Biochemist: A glutamate on one of the target's helices sits ringed by antibody side chains. The target is a bacterial cytotoxin: MASKDRIRRKLRVPEEVVALIRGCHPQLKRKIKAGLRHILTEPESGKSLKDELEGIKSYRISRFRIIYRISSKQIIDVVAVGPRKTIYEETYRIIKKESNP

The starting binder is an antibody Fv: VH: DVQLQESGPSLVKPSQTLSLTCSVTGDSVTRGFWSWIRKFPGNRLEYMGYVFSKESTRYNPSLKSRISITRDTSKNQYYLDLNSVTTEDTATYYCANLSYFYWGQGTLVTVSA VL: DIVLTQSPATLSVTPGNSVSLSCRASQSVKDDLHWYQQKSHESPRLLIKYASRRVSGIPSRFRGRGRGTRFRLSINSVETEDFGMYFCQQDRQPPYTFGGGTKLEIK

Predicted starting complex, target first:
């Protein structure tokens, strides 16, 4: 453990996010995939969100954000990917829908 | 439980600004979507807009030049200002938090000379 | 804007019979479609959230179905307290919108 740089982690990506990434312009798609890879190796590198979004992190890619949470020491859940302008409202809606069975 | 209560004038003259207050108890106006909705005579509902988090607002385009939704976190209130009203703005006005599907009781505002 | 078109505008029904109300969206709202009942002089009452999830305390005779652009609210064996207005509402995309409503009235 102490002699290793990396911990094996699993990234869980919702189908809606996979579809969004698949539909992106190639340059943006490459940046999003690189960001996901960085989150896997450095899960604490995203900005911690506040208030009603506490416990969730935001990773910047130009005008886009990858919203994720560290669900366990080995599991990272992507919540949403999208433009900065709308992503936090969308994230809140997703979280409230999850807690609204 | 969350409770929402509308307050403000019941009668407004044409060309004036309609201003309403929603007082919120049981939750903080800093969380979720805090909305204004109105019901016209004839039972048509219109979603007027909302405020979300600090500076994020969304308005119905039909009202975009006339509407403002703001909040005061210290009073736990949020507000509707609708400028340049006409008789067609006569309606029952509701405040609502549609993150939890809570509604106020509604307040009838009549626009009349 | 996403337009929600409800039909029919009015449904006349004898208590005990079943009805189905339609809501069509001008573009996909996935399952972010909610159904309300509103009686005279009352606030809207949520019946069904997210197309098909019946709210606690709502009788099982109310059932929602649909996804995307076509949604239905069914009421089996209509009771006298069910008469009133019914609205669909979407919160998929701002500005959020309501349908024009269906009036359920006694035949």
């Amino acid at each position: 453990m102490a002699s290793k740089d990396r911990i094996r982690r699993k990234l869980r990506v919702p189908e809606e996010v996979v579809a969004l990434i698949r539909g992106c312009h190639p340059q943006l798609k490459r940046k999003i995939k690189a960001g996901l890879r960085h989150i896997l190796t450095e899960p604490e590198s995203g900005k911690s969100l506040k208030d009603e979004l506490e416990g969730i992190k935001s990773y910047r890619i130009s005008r886009f954000r990858i919203i994720y949470r560290i669900s366990s020491k080995q599991i990272i859940d992507v919540v949403a990917v999208g433009p900065r302008k709308t992503i936090y409202e969308e994230t809140y809606r997703i979280i409230k829908k999850e807690s609204n069975p | 439980d969350v409770q929402l209560q509308e307050s403000g004038p019941s009668l407004v003259k044409p060309s004036q600004t309609l201003s309403l207050t929603c007082s919120v108890t049981g939750d903080s106006v800093t969380r979720g979507f805090w909305s204004w909705i109105r019901k016209f005579p004839g039972n048509r509902l219109e979603y007027m807009g909302y405020v979300f988090s600090k500076e994020s607002t969304r308005y119905n385009p039909s009202l975009k030049s006339r509407i403002s939704i703001t909040r005061d976190t210290s009073k736990n209130q949020y507000y509707l200002d609708l400028n340049s009203v006409t008789t067609e703005d006569t309606a029952t006005y509701y405040c609502a938090n549609l993150s939890y599907f809570y509604w106020g009781q509604g307040t009838l505002v009549t626009v009349s000379a | 804007d996403i337009v929600l078109t409800q039909s029919p505008a009015t449904l006349s029904v004898t208590p005990g019979n079943s009805v189905s109300l339609s809501c069509r969206a001008s573009q996909s709202v996935k399952d972010d479609l909610h159904w309300y009942q509103q009686k005279s002089h009352e606030s809207p009452r949520l019946l069904i959230k997210y197309a098909s999830r019946r709210v606690s305390g709502i009788p099982s005779r109310f059932r929602g179905r649909g996804r995307g652009t076509r949604f239905r609210l069914s009421i089996n064996s209509v009771e006298t307290e069910d008469f009133g207005m019914y609205f669909c509402q979407q919160d998929r995309q701002p500005p959020y919108t309501f349908g024009g409503g269906t009036k359920l009235e006694i035949k």

Structural biologist: That is the target's Glu89, numbering sequentially along each chain. VH surrounds it, while VL faces the target's Arg93, Lys97 and C-terminal tail. All structures and outcomes here are a model's predictions, plausible but unverified by measurement.

Biochemist: Take VH Y50N with VL Y50D and D91E. VH Tyr50 hydrogen-bonds to target Glu89, VL Tyr50 rests on target Lys97, and VL Asp91 grazes target Arg93. True or false: this variant outperforms the start, our baseline.

Structural biologist: False, it is predicted to bind far worse, with no reliable pose. Both tyrosines become much shorter residues that may not reach their partners.

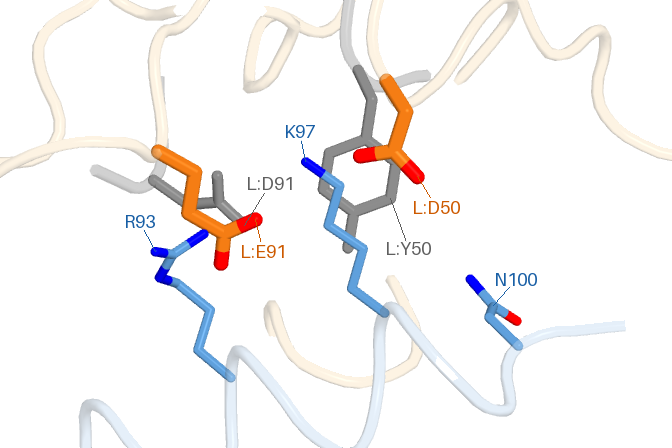
VL Y50D and D91E near target Arg93, Lys97 and Asn100, with old side chains gray, new ones orange and the target's blue. In every panel, a dashed line is a polar contact in that particular model; the text counts only contacts that most of the models share.

Biochemist: VH Phe52 lies against target Tyr88, Glu89 and Tyr92, and VH Arg58 forms a salt bridge with that glutamate. Would F52N with R58K hold more firmly?

Structural biologist: No, much less firmly in the model, which cannot place the binder confidently. Asparagine lacks the ring's broad surface, and lysine keeps the charge without arginine's hydrogen-bonding geometry. Either could matter.

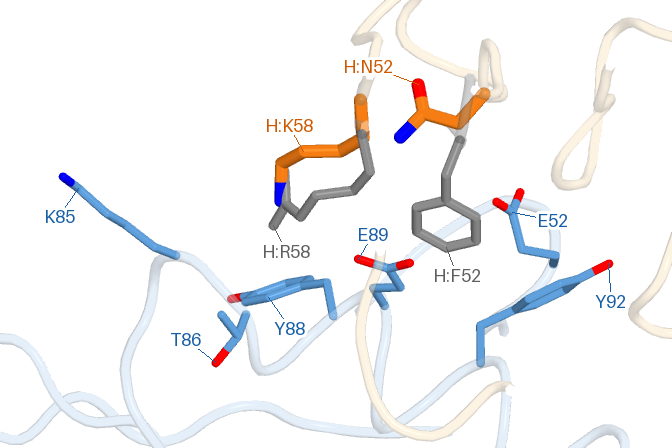
VH F52N and R58K near target Lys85, Tyr88, Glu89 and Tyr92.

Biochemist: Suppose we introduce VH Y100E with VL D31L and R92Y. VH Tyr100 hydrogen-bonds to target Lys96, VL Asp31 pairs with target Lys97, and VL Arg92 sits near target Arg93. What happens to binding?

Structural biologist: Predicted binding drops sharply, and the pose is uncertain. Leucine cannot keep the aspartate's salt bridge, though I can't assign blame to one mutation.

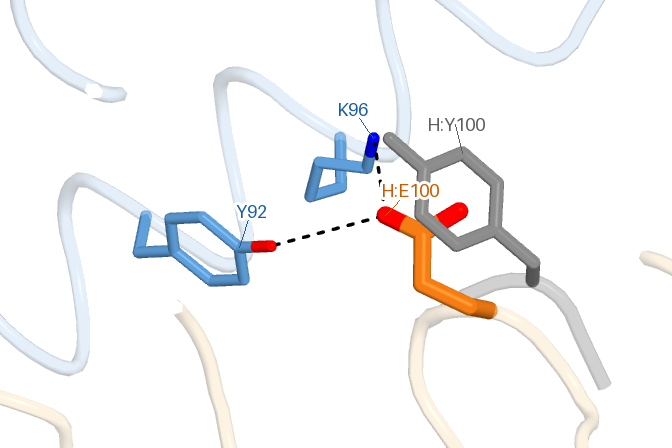
VH Y100E beside target Tyr92 and Lys96.

Biochemist: Next, VH R31T and F101Y with VL D32Q. VH Arg31 leans on target Glu52, VH Phe101 brushes target Asn100, and VL Asp32 bridges target Arg93 and Lys97. True or false: this beats the baseline.

Structural biologist: False, it is expected to fall far short. No dependable complex emerges; removing charges that complement the target may contribute.

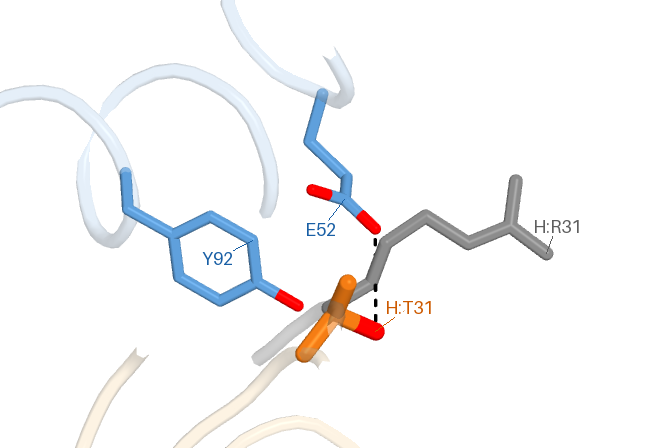
VH R31T beside target Glu52 and Tyr92.

Biochemist: VH Ser56 hydrogen-bonds to target Glu89, while VL Arg92 faces the like-charged target Arg93. Would VH S56T with VL R92K grip more firmly?

Structural biologist: Yes, more firmly by prediction, and this becomes the baseline. VH Thr56 trades the hydrogen bond for packing. VL Lys92 forms a salt bridge with target Glu16, and its backbone and that of VL Asp91 hydrogen-bond to target Arg93. Exchanging repulsion for attraction probably helps, although neither mutation appears alone.

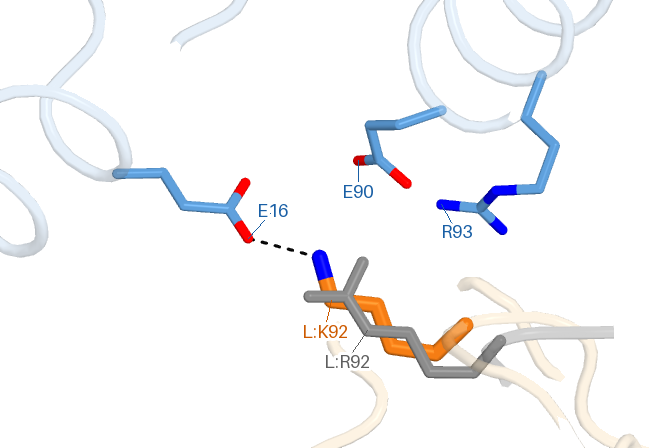
VL R92K among target Glu16, Glu90 and Arg93.

Biochemist: Now VH Thr56 touches target Glu89, and VL Tyr50 covers target Lys97 and Asn100. What happens with VH T56V and VL Y50V?

Structural biologist: Computed binding falls steeply, leaving no trustworthy pose. Valine resembles threonine in shape but is much smaller than tyrosine, so I suspect the missing ring.

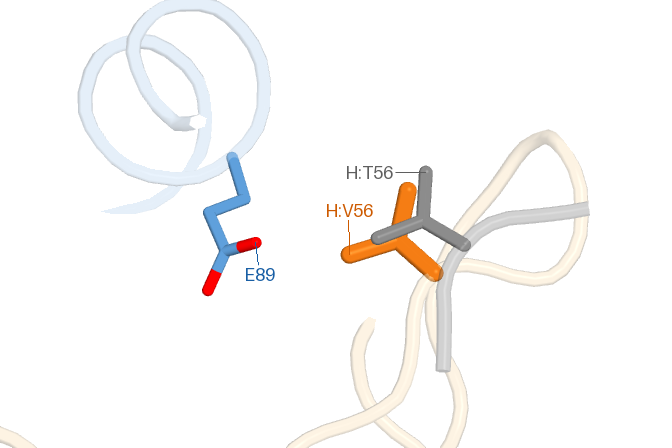
VH T56V beside target Glu89.

Biochemist: From those same contacts, true or false: VH T56N with VL Y50E outperforms the baseline.

Structural biologist: False, it is predicted to underperform badly, with its placement unresolved. Glutamate near a lysine sounds attractive, but charge may be a poor substitute for aromatic packing. The asparagine could also hurt.

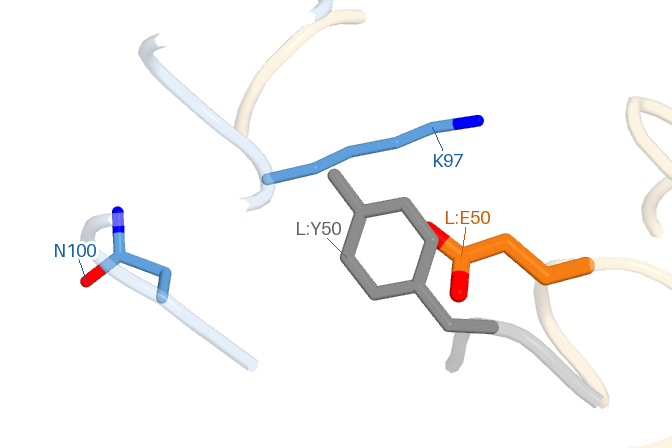
VL Y50E beside target Lys97 and Asn100.

Biochemist: VH Phe52 still meets target Tyr88, Glu89 and Tyr92, and VL Tyr96 just reaches target Arg93. Would VH F52Y with VL Y96L hold tighter?

Structural biologist: No, the modelled hold is far weaker, without a settled pose. The added hydroxyl might crowd a snug site, or VL might need its ring.

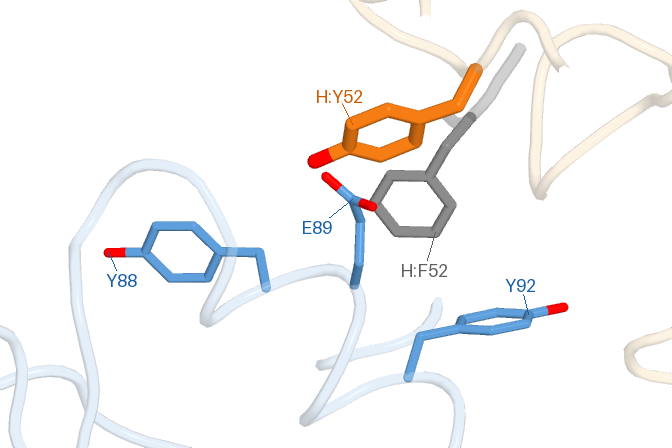
VH F52Y laid onto the earlier design's pose, with target Tyr88, Glu89 and Tyr92.

Biochemist: Say we introduce VH F52E and VL D32I, replacing that same phenylalanine and the aspartate bridging target Arg93 and Lys97. What happens?

Structural biologist: Expected binding decreases greatly, and no convincing arrangement appears. A new negative charge would sit near target Glu89 while the aspartate's salt bridges vanish, both plausibly costly.

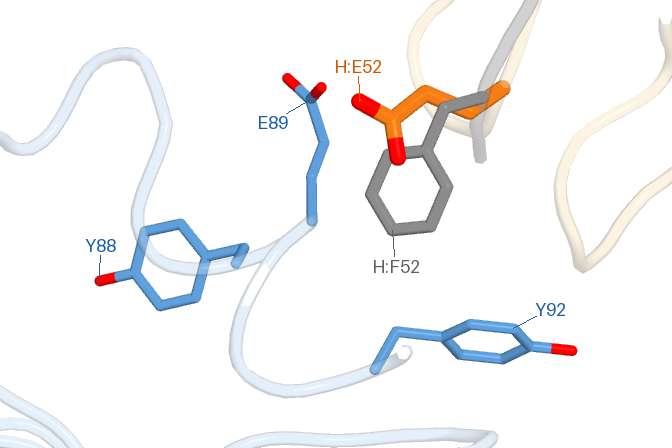
VH F52E superimposed on the earlier design's pose, with target Tyr88, Glu89 and Tyr92.

Biochemist: VH Ser99 skims target Tyr92 and Asn100, and VL Lys30 pairs with target Glu16. True or false: VH S99W with VL K30E does better.

Structural biologist: False, it is predicted to do far worse. The tryptophan lies against target Tyr92, Ile95 and Lys96, and VH Leu98 and Phe101 gain contact with that lysine. But VH Tyr100 loses its hydrogen bond, VH Phe33 and Thr56 lose some packing, and VL Glu30 confronts target Glu16. Repulsion and rearrangement may outweigh the gains.

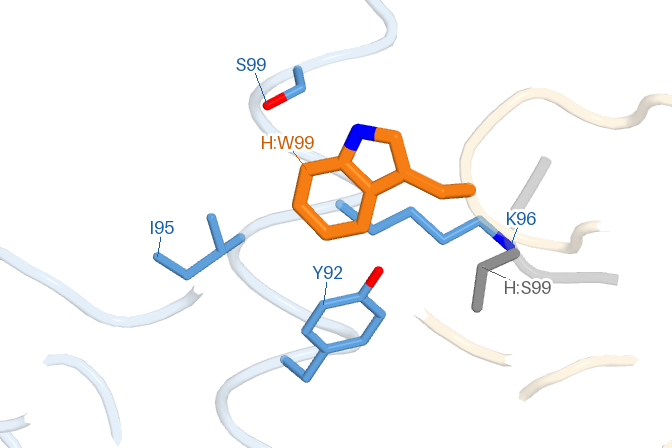
VH S99W among target Tyr92, Ile95, Lys96 and Ser99.

Biochemist: VH Phe33 contacts target Glu89, Tyr92 and Arg93, VH Phe52 meets target Tyr88, Glu89 and Tyr92, and VL Lys92 pairs with target Glu16. Would VH F33Y and F52A with VL K92N hold more firmly?

Structural biologist: No, predicted binding falls far below the baseline, with no credible pose. Alanine cannot fill a ring's space and asparagine cannot form a salt bridge, so those losses could explain it.

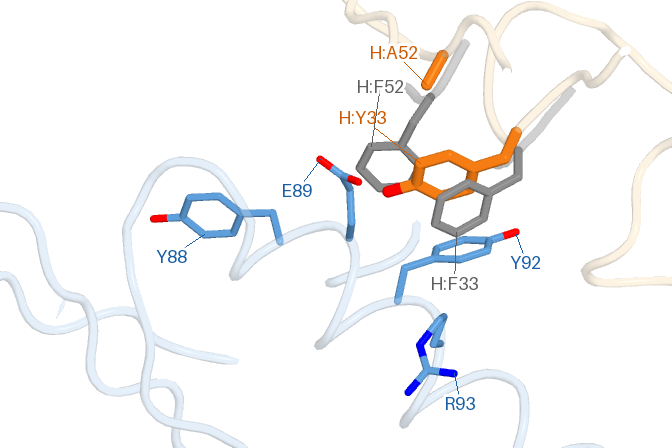
VH F33Y and F52A laid onto the earlier design's pose, with target Tyr88, Glu89, Tyr92 and Arg93.

Biochemist: Suppose we pair VH R31H with VH S99W. In the baseline, the arginine only grazes target Glu52, and the serine lightly touches target Tyr92 and Asn100. What happens to binding?

Structural biologist: It is modelled as far weaker, so the baseline stands. VH His31 meets target Asp51 and hydrogen-bonds to target Glu52, the tryptophan covers target Tyr92 and Lys96, and the VH Gly32 backbone bonds to that tyrosine. VL Lys49 loses packing against target Asn100, but the contacts don't explain so large a drop. Both variants with this tryptophan fare poorly, so it may be too bulky here.

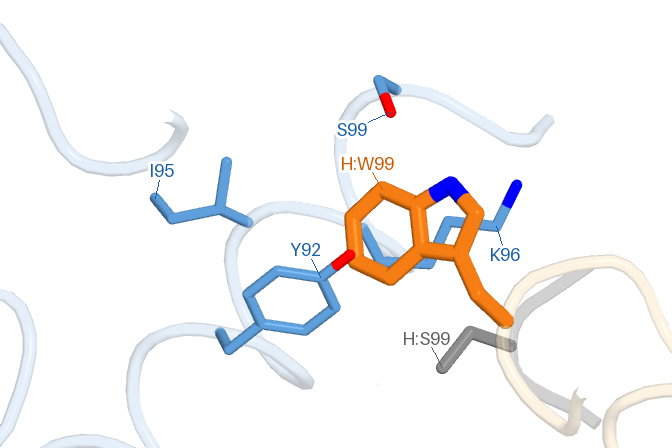
VH S99W beside target Tyr92, Ile95 and Lys96.

Biochemist: Consider VH S99T with VL D32Y and Y96F. The serine skims target Tyr92, the aspartate bridges target Arg93 and Lys97, and the tyrosine brushes that arginine. True or false: this outperforms the baseline.

Structural biologist: False, they roughly tie in prediction, so the baseline stays. VH Thr99 packs against target Tyr92 and Lys96, VL Phe96 against target Arg93, and VL Tyr32 against target Lys97. Added packing may offset the lost salt bridges.

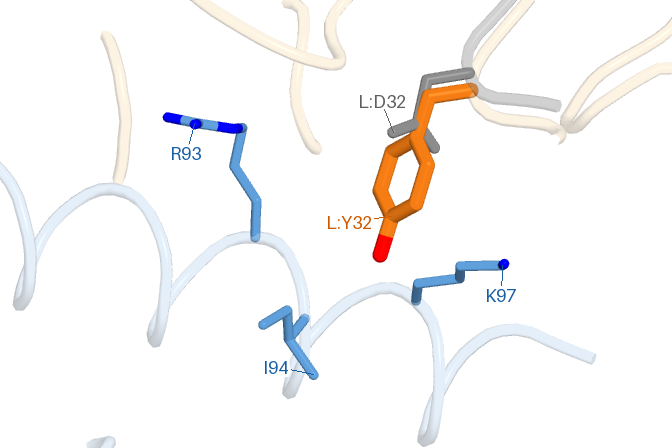
VL D32Y near target Arg93, Ile94 and Lys97.

Biochemist: Would VH E55D and Y100E with VL Y96F hold more firmly? VH Glu55 has no steady partner, VH Tyr100 hydrogen-bonds to target Lys96, and VL Tyr96 grazes target Arg93.

Structural biologist: Yes, more firmly in the model, making this the baseline. VH Glu100 forms a salt bridge with target Lys96, and VL Phe96 rests against target Arg93. VH Asp55 remains unengaged, and VH Thr56 loses its packing. Y100E fares badly alongside VL D31L and R92Y, which suggests its company matters.

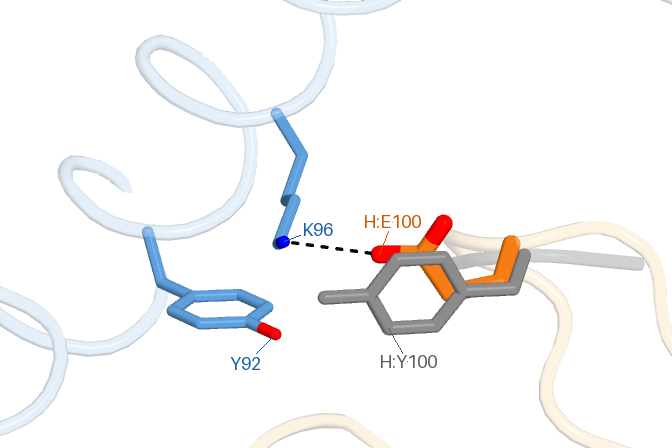
VH Y100E near target Tyr92 and Lys96.

Biochemist: VL Tyr50 covers target Lys97 and Asn100, and VL Arg53 hydrogen-bonds to that asparagine's backbone. What happens with VL Y50S and R53Y?

Structural biologist: Predicted binding decreases sharply. The serine finds no lasting partner, the new tyrosine only brushes target Pro101, and VH Glu100 and VL Lys49 lose packing. The grip near the target's tail probably loosens.

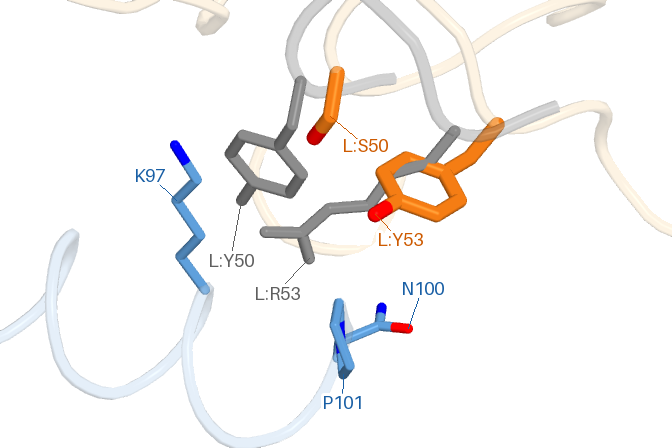
VL Y50S and R53Y near target Lys97, Asn100 and Pro101.

Biochemist: VH Phe33 contacts target Glu89, Tyr92 and Arg93, while VH Ser99 skims target Tyr92, Lys96 and Asn100. True or false: F33M with S99T beats the baseline.

Structural biologist: True, it is predicted to bind better, and both are kept. Methionine retains the ring's partners, threonine packs against target Tyr92 and Lys96, and the VH Gly32 backbone hydrogen-bonds to target Glu52, though VH Glu100 loses some packing. A flexible side chain and an extra methyl may together fit more closely.

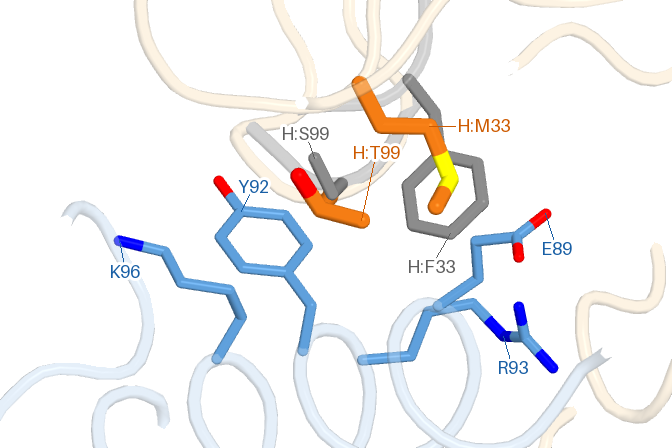
VH F33M and S99T among target Glu89, Tyr92, Arg93 and Lys96.

Biochemist: Which design comes out best overall?

Structural biologist: That one, predicted to bind far better than the start. It carries VH F33M, E55D, S56T, S99T and Y100E, with VL R92K and Y96F: VH: DVQLQESGPSLVKPSQTLSLTCSVTGDSVTRGMWSWIRKFPGNRLEYMGYVFSKDTTRYNPSLKSRISITRDTSKNQYYLDLNSVTTEDTATYYCANLTEFYWGQGTLVTVSA VL: DIVLTQSPATLSVTPGNSVSLSCRASQSVKDDLHWYQQKSHESPRLLIKYASRRVSGIPSRFRGRGRGTRFRLSINSVETEDFGMYFCQQDKQPPFTFGGGTKLEIK

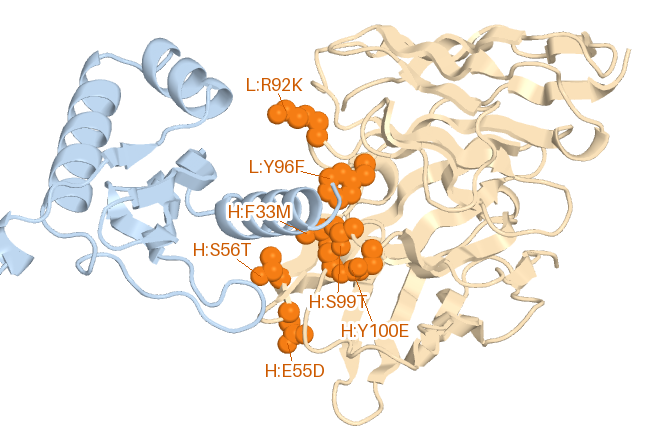
The final complex, with the target pale blue, the binder pale orange and side chains differing from the start as orange spheres.

Biochemist: So what does this target want from a binder?

Structural biologist: The predictions favor matched charges: VH Arg58 for target Glu89, VH Glu100 for target Lys96, VL Asp31 and Asp32 for target Lys97, and VL Lys92 for target Glu16. They also favor rings, with VH Tyr50 and Phe52 around target Glu89, VL Tyr50 against target Lys97 and Asn100, and VL Phe96 against target Arg93. Methionine at VH 33 and threonine at VH 99 suit target Tyr92, while VL Lys49 and Arg53 hydrogen-bond to the tail.

They argue against replacing VH Phe52 or VL Tyr50, putting tryptophan at VH 99, or placing an acid near target Glu16. Every variant combines mutations, so each of these preferences remains an inference.